User: What chemical problem does this site on a bacterial phosphoesterase pose for an antibody Fv?

Reply: The site is mostly loop and helix, with aromatic and aliphatic side chains beside aspartates, histidines and an arginine. A binder has to cover the greasy parts while leaving the polar groups with partners or water. All structures and binding outcomes here are computed, not measured.

User: Here is the target: MKIGVLSDTHLHSLDAGSKLASKLLNGPFTDVDVILHAGDCVFTDLENCFYPIPWYGVRGNMDVGQATLPVSRVLDLGGKKIGMIHGWGSGCDIETHVLDYFADCHLDVLIFGHSHRPVCRQLNNMLLLNPGSPTDRRSAPYHTVALLNIESDAVTAEIIRIDNRVTSKHYEKG

Here is the starting Fv: VH: EVQLQQSGADLVKPGASVKLSCTASGFSITEHRIHWVKQRPEQGLEWIGRIRTRSQEIKYDPKFQGKATITTDTSSNTAYLQLSSLTSEDTAVYYCASSDPGGEYAMHYWGQGTSVTVSS VL: DIQMTQSPASLSASVGETVTITCRASGNVYIFSAWYQQKQGKSPQLLVYSAVTLADGVPSRFSGSGSGTQYSLKINSLQPEDFGSYYCQHAIGYPLTFGGGTKLEIK

The two are predicted to dock like this:
């Protein structure tokens, strides 16, 4: 199972959403089975730019008034448990907050956003993943998304740079 | 049906201790966080503390440190609040409540409350 | 510690009126606020969580709003069963704290 992961898109128009979707679907998100968005979508119709691919989103701090977006999710995908929340706070506090939020859950993957900085590392048999932002990198060196690959016995992820050329950083569990 | 059933009212003397119970039905307390909340007569709500039942991690409001002790018995699906060295300020209704695992700390389910009256 | 300052402390209104109760947090609670209703002699019941999300079974005449430090509960077209006490809560960190409450009375 191949999962496209993005966050903090901060888009304000259909035109910008369509351009991002075209870039990803013709590039790193070619043949993905599912798309996960870790919040601060802002443009609520971004999901429709990826139709018909299944889409799961969560509410970020900039998704004001989106009562139908859940604050968090726990998904069963490819036989693995995936927790997803946008996150809050600043600096290294963000990871502490999201880990505490899910402390009572058994997760194979924890996905978050908010910092706009990519993270992909193993933590106690759980993959901790932040895709960064494809459109608003802030202080991060590149605009990024992530690919999450789920096999029967393995979970791996890649951070993919999407500036002018697609470049991946491959991260593995274990 | 999800329910939190609390023990009955207690009339106790100053200096004594009391142990209140809160039994869950329709869910396992190992899947939730159990909170205790105090409400004095004609007053608002005060959070006492909570337990993460699976890990047994407990947090208290500092105001209740040494006054309150939260425990659980997973085999009976029951949480407990023990109050020690009772004074008239401990006269209140005590609620148990649950919040979802891996969720925010909003309390989705509440027990009916247990009245504790401390009278000399 | 984050404190929740709730206003007004009491409110008198008639059936059919629209009322708004406000709550200010002493620090940023992002979107993690909740609202509870407590009727006389009963336990509190969750109305709203995550600032805007209605709890199961709560009528659509209730709505929550706000972010950061400012939060509101709005009740449109008051019904007889809506009279009672209302409490806000931050739902993000420890200790958890409630607002001082608003007693909503029939006029």
């Amino acid at each position: 199972m191949k999962i496209g992961v993005l966050s903090d898109t901060h888009l304000h128009s259909l035109d910008a959403g369509s351009k991002l979707a075209s870039k990803l679907l013709n590039g790193p998100f070619t043949d993905v089975d599912v798309i996960l968005h870790a919040g601060d979508c802002v443009f609520t119709d971004l999901e429709n730019c990826f139709y018909p691919i299944p889409w799961y989103g969560v509410r970020g701090n900039m998704d004001v008034g989106q009562a139908t977006l859940p604050v968090s999710r726990v998904l069963d995908l490819g036989g693995k448990k995936i927790g997803m929340i946008h996150g809050w706070g600043s600096g290294c506090d963000i990871e502490t907050h999201v880990l505490d939020y899910f402390a009572d859950c058994h997760l194979d993957v924890l996905i978050f956003g908010h910092s706009h900085r990519p993270v992909c590392r193993q933590l106690n048999n759980m993959l901790l993943l932040n895709p960064g932002s494809p459109t608003d990198r802030r202080s991060a060196p590149y605009h990024t998304v992530a690919l999450l690959n789920i096999e029967s016995d393995a979970v791996t992820a890649e951070i993919i740079r999407i500036d002018n050329r697609v470049t991946s950083k491959h991260y593995e569990k274990g | 049906e999800v329910q939190l059933q609390q023990s009955g009212a207690d009339l106790v003397k100053p200096g004594a201790s009391v142990k209140l119970s809160c039994t869950a039905s329709g869910f396992s307390i190992t899947e939730h966080r159990i909170h205790w909340v105090k409400q004095r007569p004609e007053q608002g709500l005060e959070w006492i503390g909570r337990i993460r039942t699976r890990s047994q991690e407990i947090k208290y409001d500092p105001k209740f440190q040494g006054k309150a002790t939260i425990t659980t018995d997973t085999s009976s699906n029951t949480a407990y609040l023990q109050l020690s060295s009772l004074t008239s300020e401990d006269t209140a209704v005590y609620y148990c409540a649950s919040s979802d695992p891996g969720g925010e700390y909003a309390m989705h389910y509440w027990g009916q409350g247990t009245s504790v009256t401390v009278s000399s | 510690d984050i404190q929740m300052t709730q206003s007004p402390a009491s409110l008198s209104a008639s059936v059919g009126e629209t009322v708004t109760i406000t709550c200010r947090a002493s620090g940023n609670v992002y979107i993690f606020s909740a609202w509870y209703q407590q009727k006389q002699g009963k336990s509190p019941q969750l109305l709203v969580y995550s600032a805007v999300t209605l709890a199961d079974g709560v009528p659509s005449r209730f709505s929550g709003s706000g972010s950061g430090t400012q939060y509101s509960l709005k009740i449109n077209s008051l019904q007889p069963e809506d009279f009672g006490s209302y409490y806000c809560q931050h739902a993000i960190g420890y200790p958890l704290t409630f607002g001082g409450g608003t007693k909503l009375e029939i006029k």

Numbering is sequential along each chain, with HC for heavy and LC for light. HC Gly102, in CDR-H3, only grazes the target around Tyr101, Phe102 and Cys105. Is G102I predicted to strengthen or weaken binding?

Reply: It is predicted to strengthen it, and becomes the best design so far. HC Ile102 packs against those target residues, probably giving a hydrophobic patch the cover that glycine cannot. HC Gly103 also gains a backbone hydrogen bond with target Tyr101, though LC Thr53 loses its bond to target Arg59.

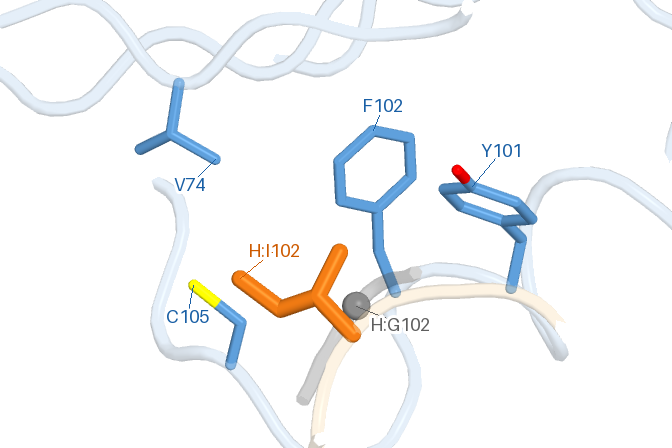
HC G102I, with the old residue in gray, the new one in orange, and target Val74, Tyr101, Phe102 and Cys105 in blue. The close-ups each come from a single predicted structure, whose polar contacts are dashed; the text goes by what most predictions agree on, which may be fewer bonds.

User: LC Tyr30, in CDR-L1, rests on target Trp88, while LC Ala51 has no steady contact. Does LC Y30K/A51P make the binder stick better?

Reply: No, predicted binding is far worse, and no reliable pose emerges. Lysine gives up an aromatic face and proline may distort CDR-L2, but either could be responsible.

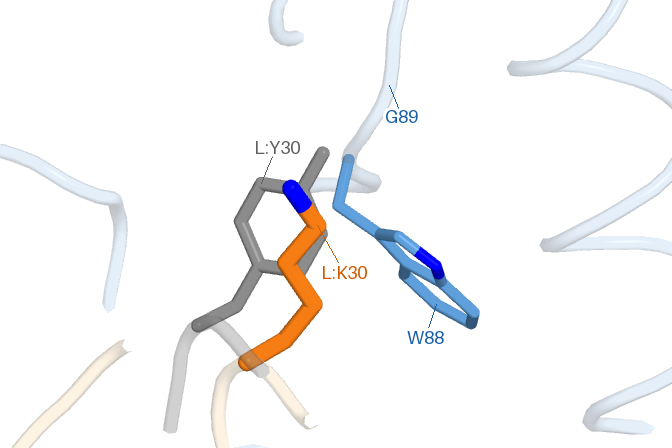
LC Y30K with target Trp88 and Gly89.

User: HC Pro101 brushes target Tyr101 and Asp104. Would P101D bind less well than the best design so far?

Reply: Yes, far less well in the prediction, which finds no trustworthy placement for the binder. A carboxylate near target Asp104 may be repelled, and losing proline may loosen CDR-H3.

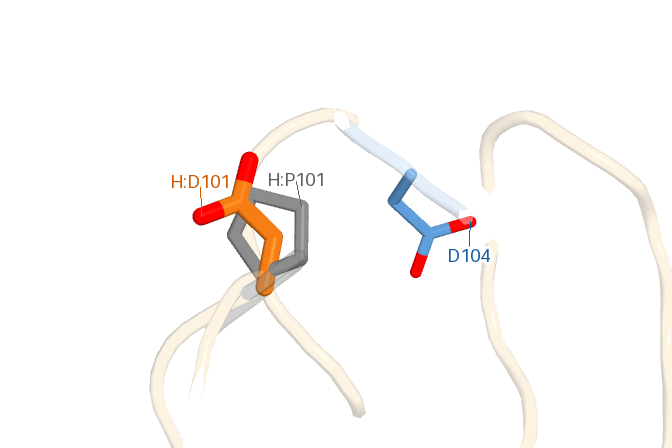
HC P101D with target Asp104.

User: HC Gly103 has that backbone bond with target Tyr101, and LC Ile92, in CDR-L3, packs on target Trp88. Is HC G103A with LC I92L better, worse or a tie?

Reply: Far worse, as modelled, with no dependable pose. Both mutations look mild, but a methyl can crowd a glycine turn and leucine branches differently from isoleucine. Their effects cannot be separated.

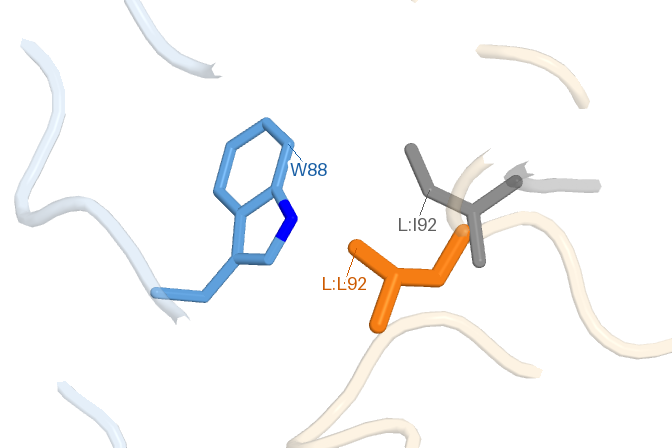
LC I92L with target Trp88.

User: LC Ile92 still sits on target Trp88, and LC Gly93 touches nothing consistently. Is the Fv a worse binder after LC I92A/G93D?

Reply: No, it is predicted to bind better, and both mutations are carried forward. The LC Ala92 backbone hydrogen-bonds to target Trp88 and His97, and LC Asp93 also bonds to His97. HC Arg50 gains a salt bridge with target Asp100. The smaller residue may let the loop approach closely enough for these bonds, though neither mutation is tested alone. The gain comes despite LC Asp93 lying near the target's own Asp93, a like charge.

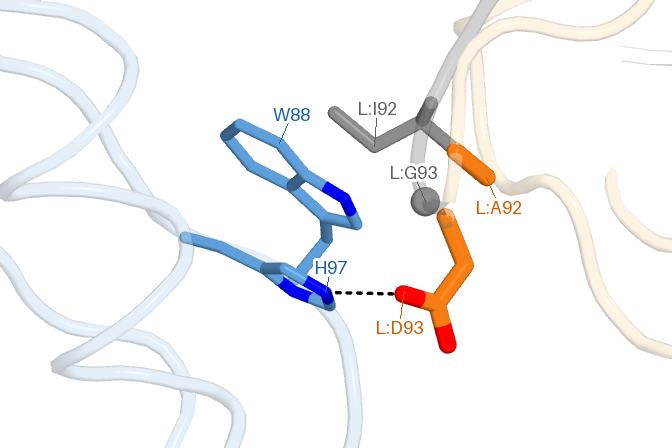
LC I92A/G93D with target Trp88 and His97, the old binder laid onto the new pose.

User: HC Glu104 has only slight contact with target Tyr101. LC Tyr30 now packs on target Asn61, Trp88 and Gly89, bonding to the Gly89 backbone. Does HC E104G with LC Y30W strengthen or weaken binding?

Reply: It is predicted to strengthen it, giving a new best design so far. LC Trp30 spreads across target Gly60, Asn61, Val71, Ile85, His86 and Trp88, while HC Gly104 makes no steady contact. The pose shifts: HC Pro101 settles on target Tyr101, HC Tyr105 packs on Trp88, and HC Arg33 gains a salt bridge to Asp100 as HC Arg52 loses one. The larger ring plausibly fills this surface better, but removing a negative charge near an acidic region could also help.

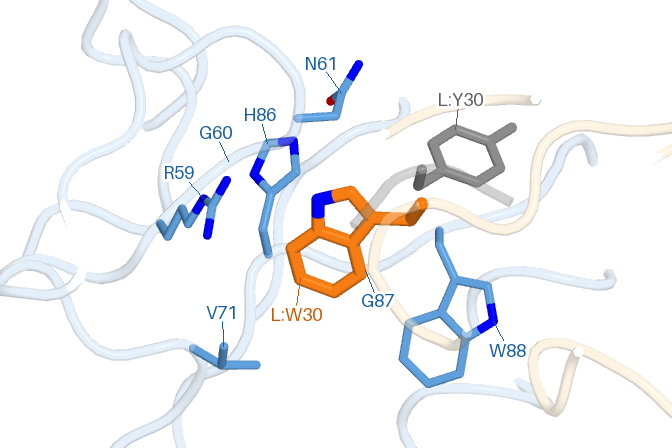
LC Y30W with target Arg59, Gly60, Asn61, Val71, His86, Gly87 and Trp88.

User: LC Phe32 packs against target Trp88 and Tyr101, and LC Tyr94 skims target Asp100. Does LC F32M/Y94H improve binding?

Reply: No, it makes predicted binding worse. LC Met32 keeps Trp88 but loses Tyr101, and LC His94 stays marginal. The pose moves, taking HC Pro101 off target Tyr101 and HC Tyr105 off Trp88. A flexible chain may bridge the target's aromatics less well than a flat ring, although the histidine could contribute.

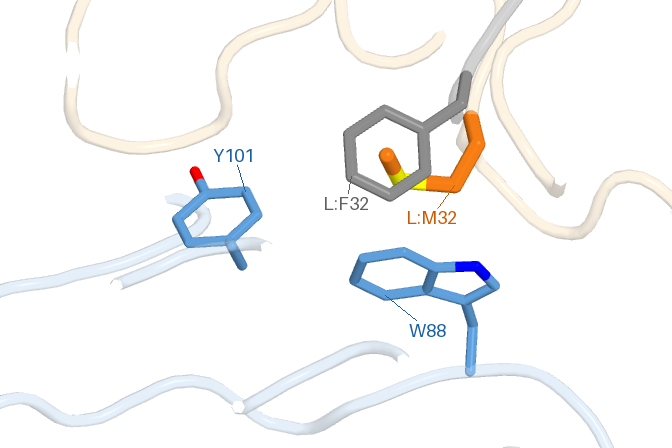
LC F32M with target Trp88 and Tyr101.

User: HC Arg52, in CDR-H2, forms a salt bridge with target Asp104, and LC Asp93 bonds to target His97. Would HC R52S with LC D93S bind less well?

Reply: Yes, the computed binding is far weaker. HC Ser52 hardly reaches Asp104, and LC Ser93 has no stable partner. In the shifted pose, LC Trp30 also leaves target Val71 and Ile85. Losing polar anchors on both chains probably outweighs any relief of repulsion from target Asp93.

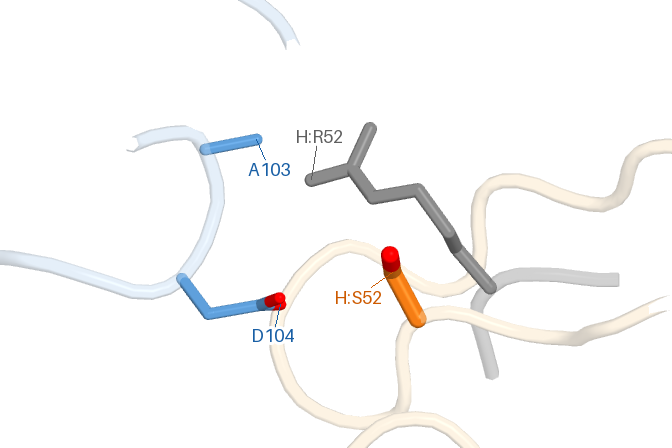
HC R52S with target Ala103 and Asp104.

User: LC Ala92 bonds through its backbone to target Trp88, next to the link from LC Asp93 to target His97. How does LC A92Y/D93N rate: better, worse or a tie?

Reply: Far worse, by prediction. LC Tyr92 keeps the backbone bond, packs on Trp88 and adds a bond to the target Gly89 backbone. However, LC Asn93 only grazes His97, HC Arg52 loses its salt bridge to target Asp104, and LC Trp30 loses Val71. The local gains seem not to repay losses across the interface.

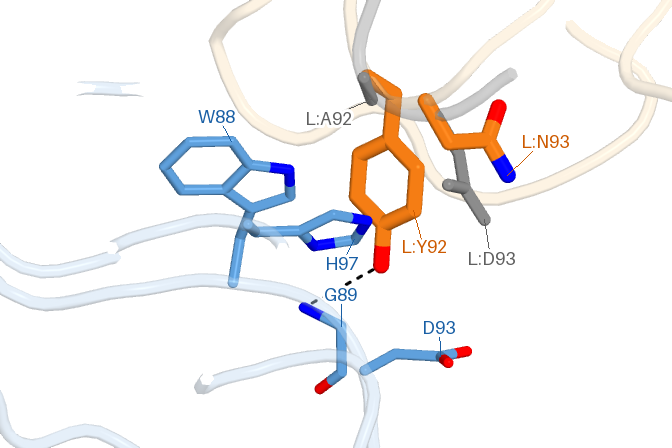
LC A92Y/D93N with target Trp88, Gly89, Asp93 and His97.

User: Starting again from HC Arg52 paired with target Asp104 and LC Ala92 bonded to target Trp88, is the binder worse after HC R52N with LC A92I?

Reply: Yes, it is expected to bind far worse. HC Asn52 loses the salt bridge and barely meets target Asp100, while LC Ile92 trades the backbone bond for packing on Trp88. HC Arg50 loses its Asp100 bridge, and LC Trp30 slips off target Val71 and Ile85. Lost charge, added bulk or both could explain it.

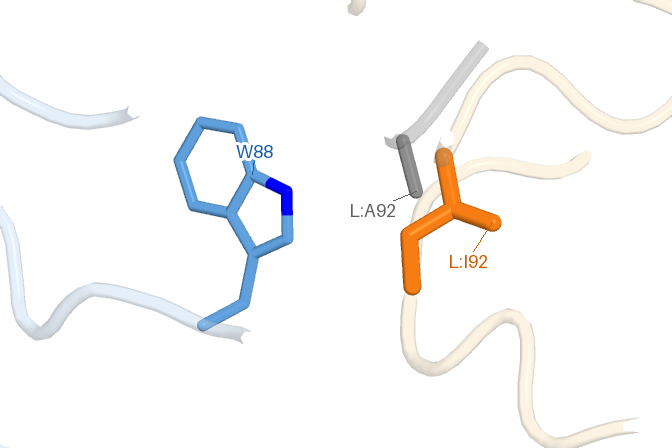
LC A92I with target Trp88.

User: HC Arg50 makes a salt bridge with target Asp100. Does R50F strengthen or weaken binding?

Reply: It is predicted to weaken it. HC Phe50 finds no lasting contact, the pose shifts, and HC Arg33 loses its bridge to Asp100 too. Because this mutation comes alone, it is clearer evidence that the arginine matters, probably by matching the target's negative charge.

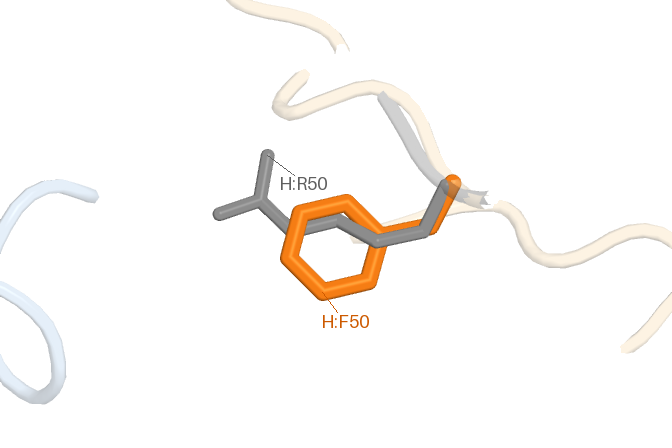
HC R50F, the old binder laid onto the new pose, with no target residue close enough to draw.

User: HC Pro101 rests on target Tyr101, and LC Phe32 spans target Trp88 and Tyr101. Does HC P101I with LC F32I make the binder stick better?

Reply: No, modelled binding is worse. HC Ile101 reaches target Tyr101, Phe102 and Cys105, but LC Ile32 holds only Trp88. As the pose moves, HC Tyr105 loses both its packing on Trp88 and its bond to target Asp100. Extra hydrophobic contact in one place apparently does not make up for a disturbed aromatic cluster.

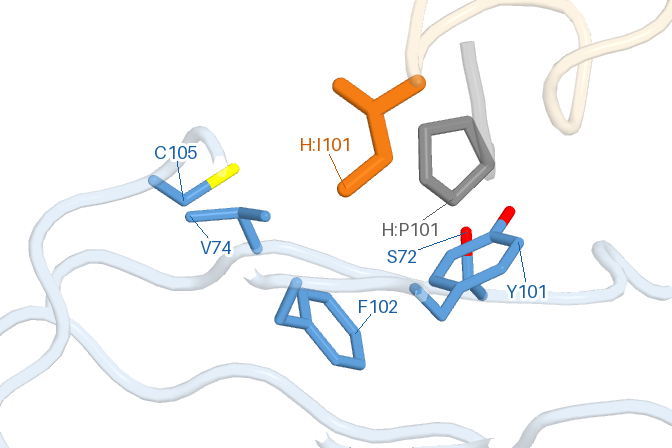
HC P101I with target Ser72, Val74, Tyr101, Phe102 and Cys105, the old binder laid onto the new pose.

User: HC Arg54 only brushes target Asp104, while LC Phe32 contacts target Trp88 and Tyr101. Would HC R54Y with LC F32Y bind less well?

Reply: Yes, far less well, as computed. HC Tyr54 just grazes target His106. LC Tyr32 keeps Trp88 without Tyr101, and LC Trp30 loses target Gly60, Val71 and Ile85. The added hydroxyl may fit poorly here, and removing a positive charge near Asp104 may also cost something.

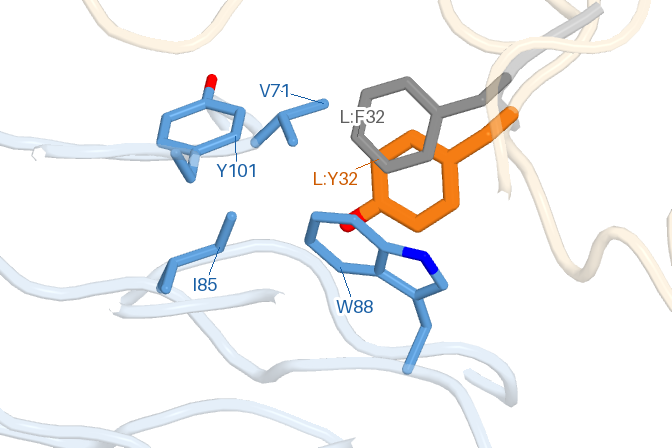
LC F32Y with target Val71, Ile85, Trp88 and Tyr101.

User: What about LC F32Y/D93S, changing that same ring against target Trp88 and Tyr101 along with the partner of target His97: better, worse or a tie?

Reply: Worse, in the prediction. LC Tyr32 packs on target Val71 and Trp88 but misses Tyr101, and LC Ser93 barely reaches His97. LC Trp30 again loses target Gly60, Val71 and Ile85. That recurrence suggests the tyrosine unsettles the tryptophan, though F32Y is never tested alone.

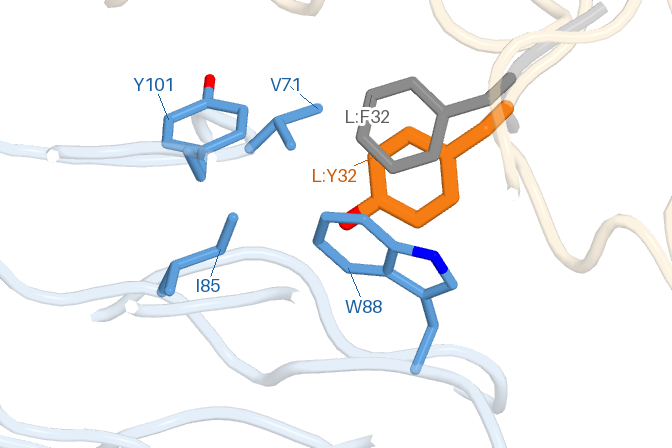
LC F32Y with target Val71, Ile85, Trp88 and Tyr101.

User: Which design is best overall?

Reply: The one combining HC G102I/E104G with LC Y30W/I92A/G93D. It is predicted to bind far better than the start, with moderate confidence in the modelled interface.

Its sequence is: VH: EVQLQQSGADLVKPGASVKLSCTASGFSITEHRIHWVKQRPEQGLEWIGRIRTRSQEIKYDPKFQGKATITTDTSSNTAYLQLSSLTSEDTAVYYCASSDPIGGYAMHYWGQGTSVTVSS VL: DIQMTQSPASLSASVGETVTITCRASGNVWIFSAWYQQKQGKSPQLLVYSAVTLADGVPSRFSGSGSGTQYSLKINSLQPEDFGSYYCQHAADYPLTFGGGTKLEIK

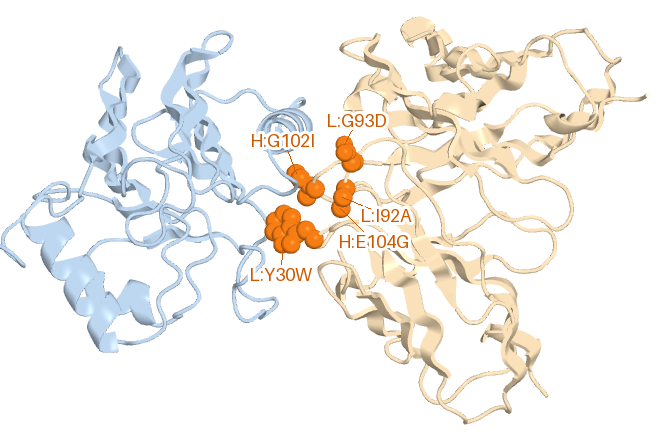
The final complex, with the target in pale blue, the binder in pale orange and side chains that differ from the start as orange spheres.

User: What does this target want from a binder?

Reply: The predictions favor aromatic packing around target Trp88 and Tyr101, supplied by LC Trp30, LC Phe32 and HC Tyr105, with HC Pro101 against Tyr101. Beside that, they favor arginines at HC 33, 50 and 52, facing target Asp100 and Asp104. In CDR-L3, they favor small LC Ala92, whose backbone bonds to Trp88, together with LC Asp93 for target His97. Isoleucine beats glycine at HC 102, although its packing is not prominent in the final interface.

They argue against an acid at HC 101, removing the CDR-H2 arginines, replacing LC Phe32, and adding bulk at LC 92 or dropping the aspartate beside it. Most of those warnings come from paired mutations, so they are less certain for any single position. New local contacts are repeatedly a poor trade when the existing aromatic packing or salt bridges are lost.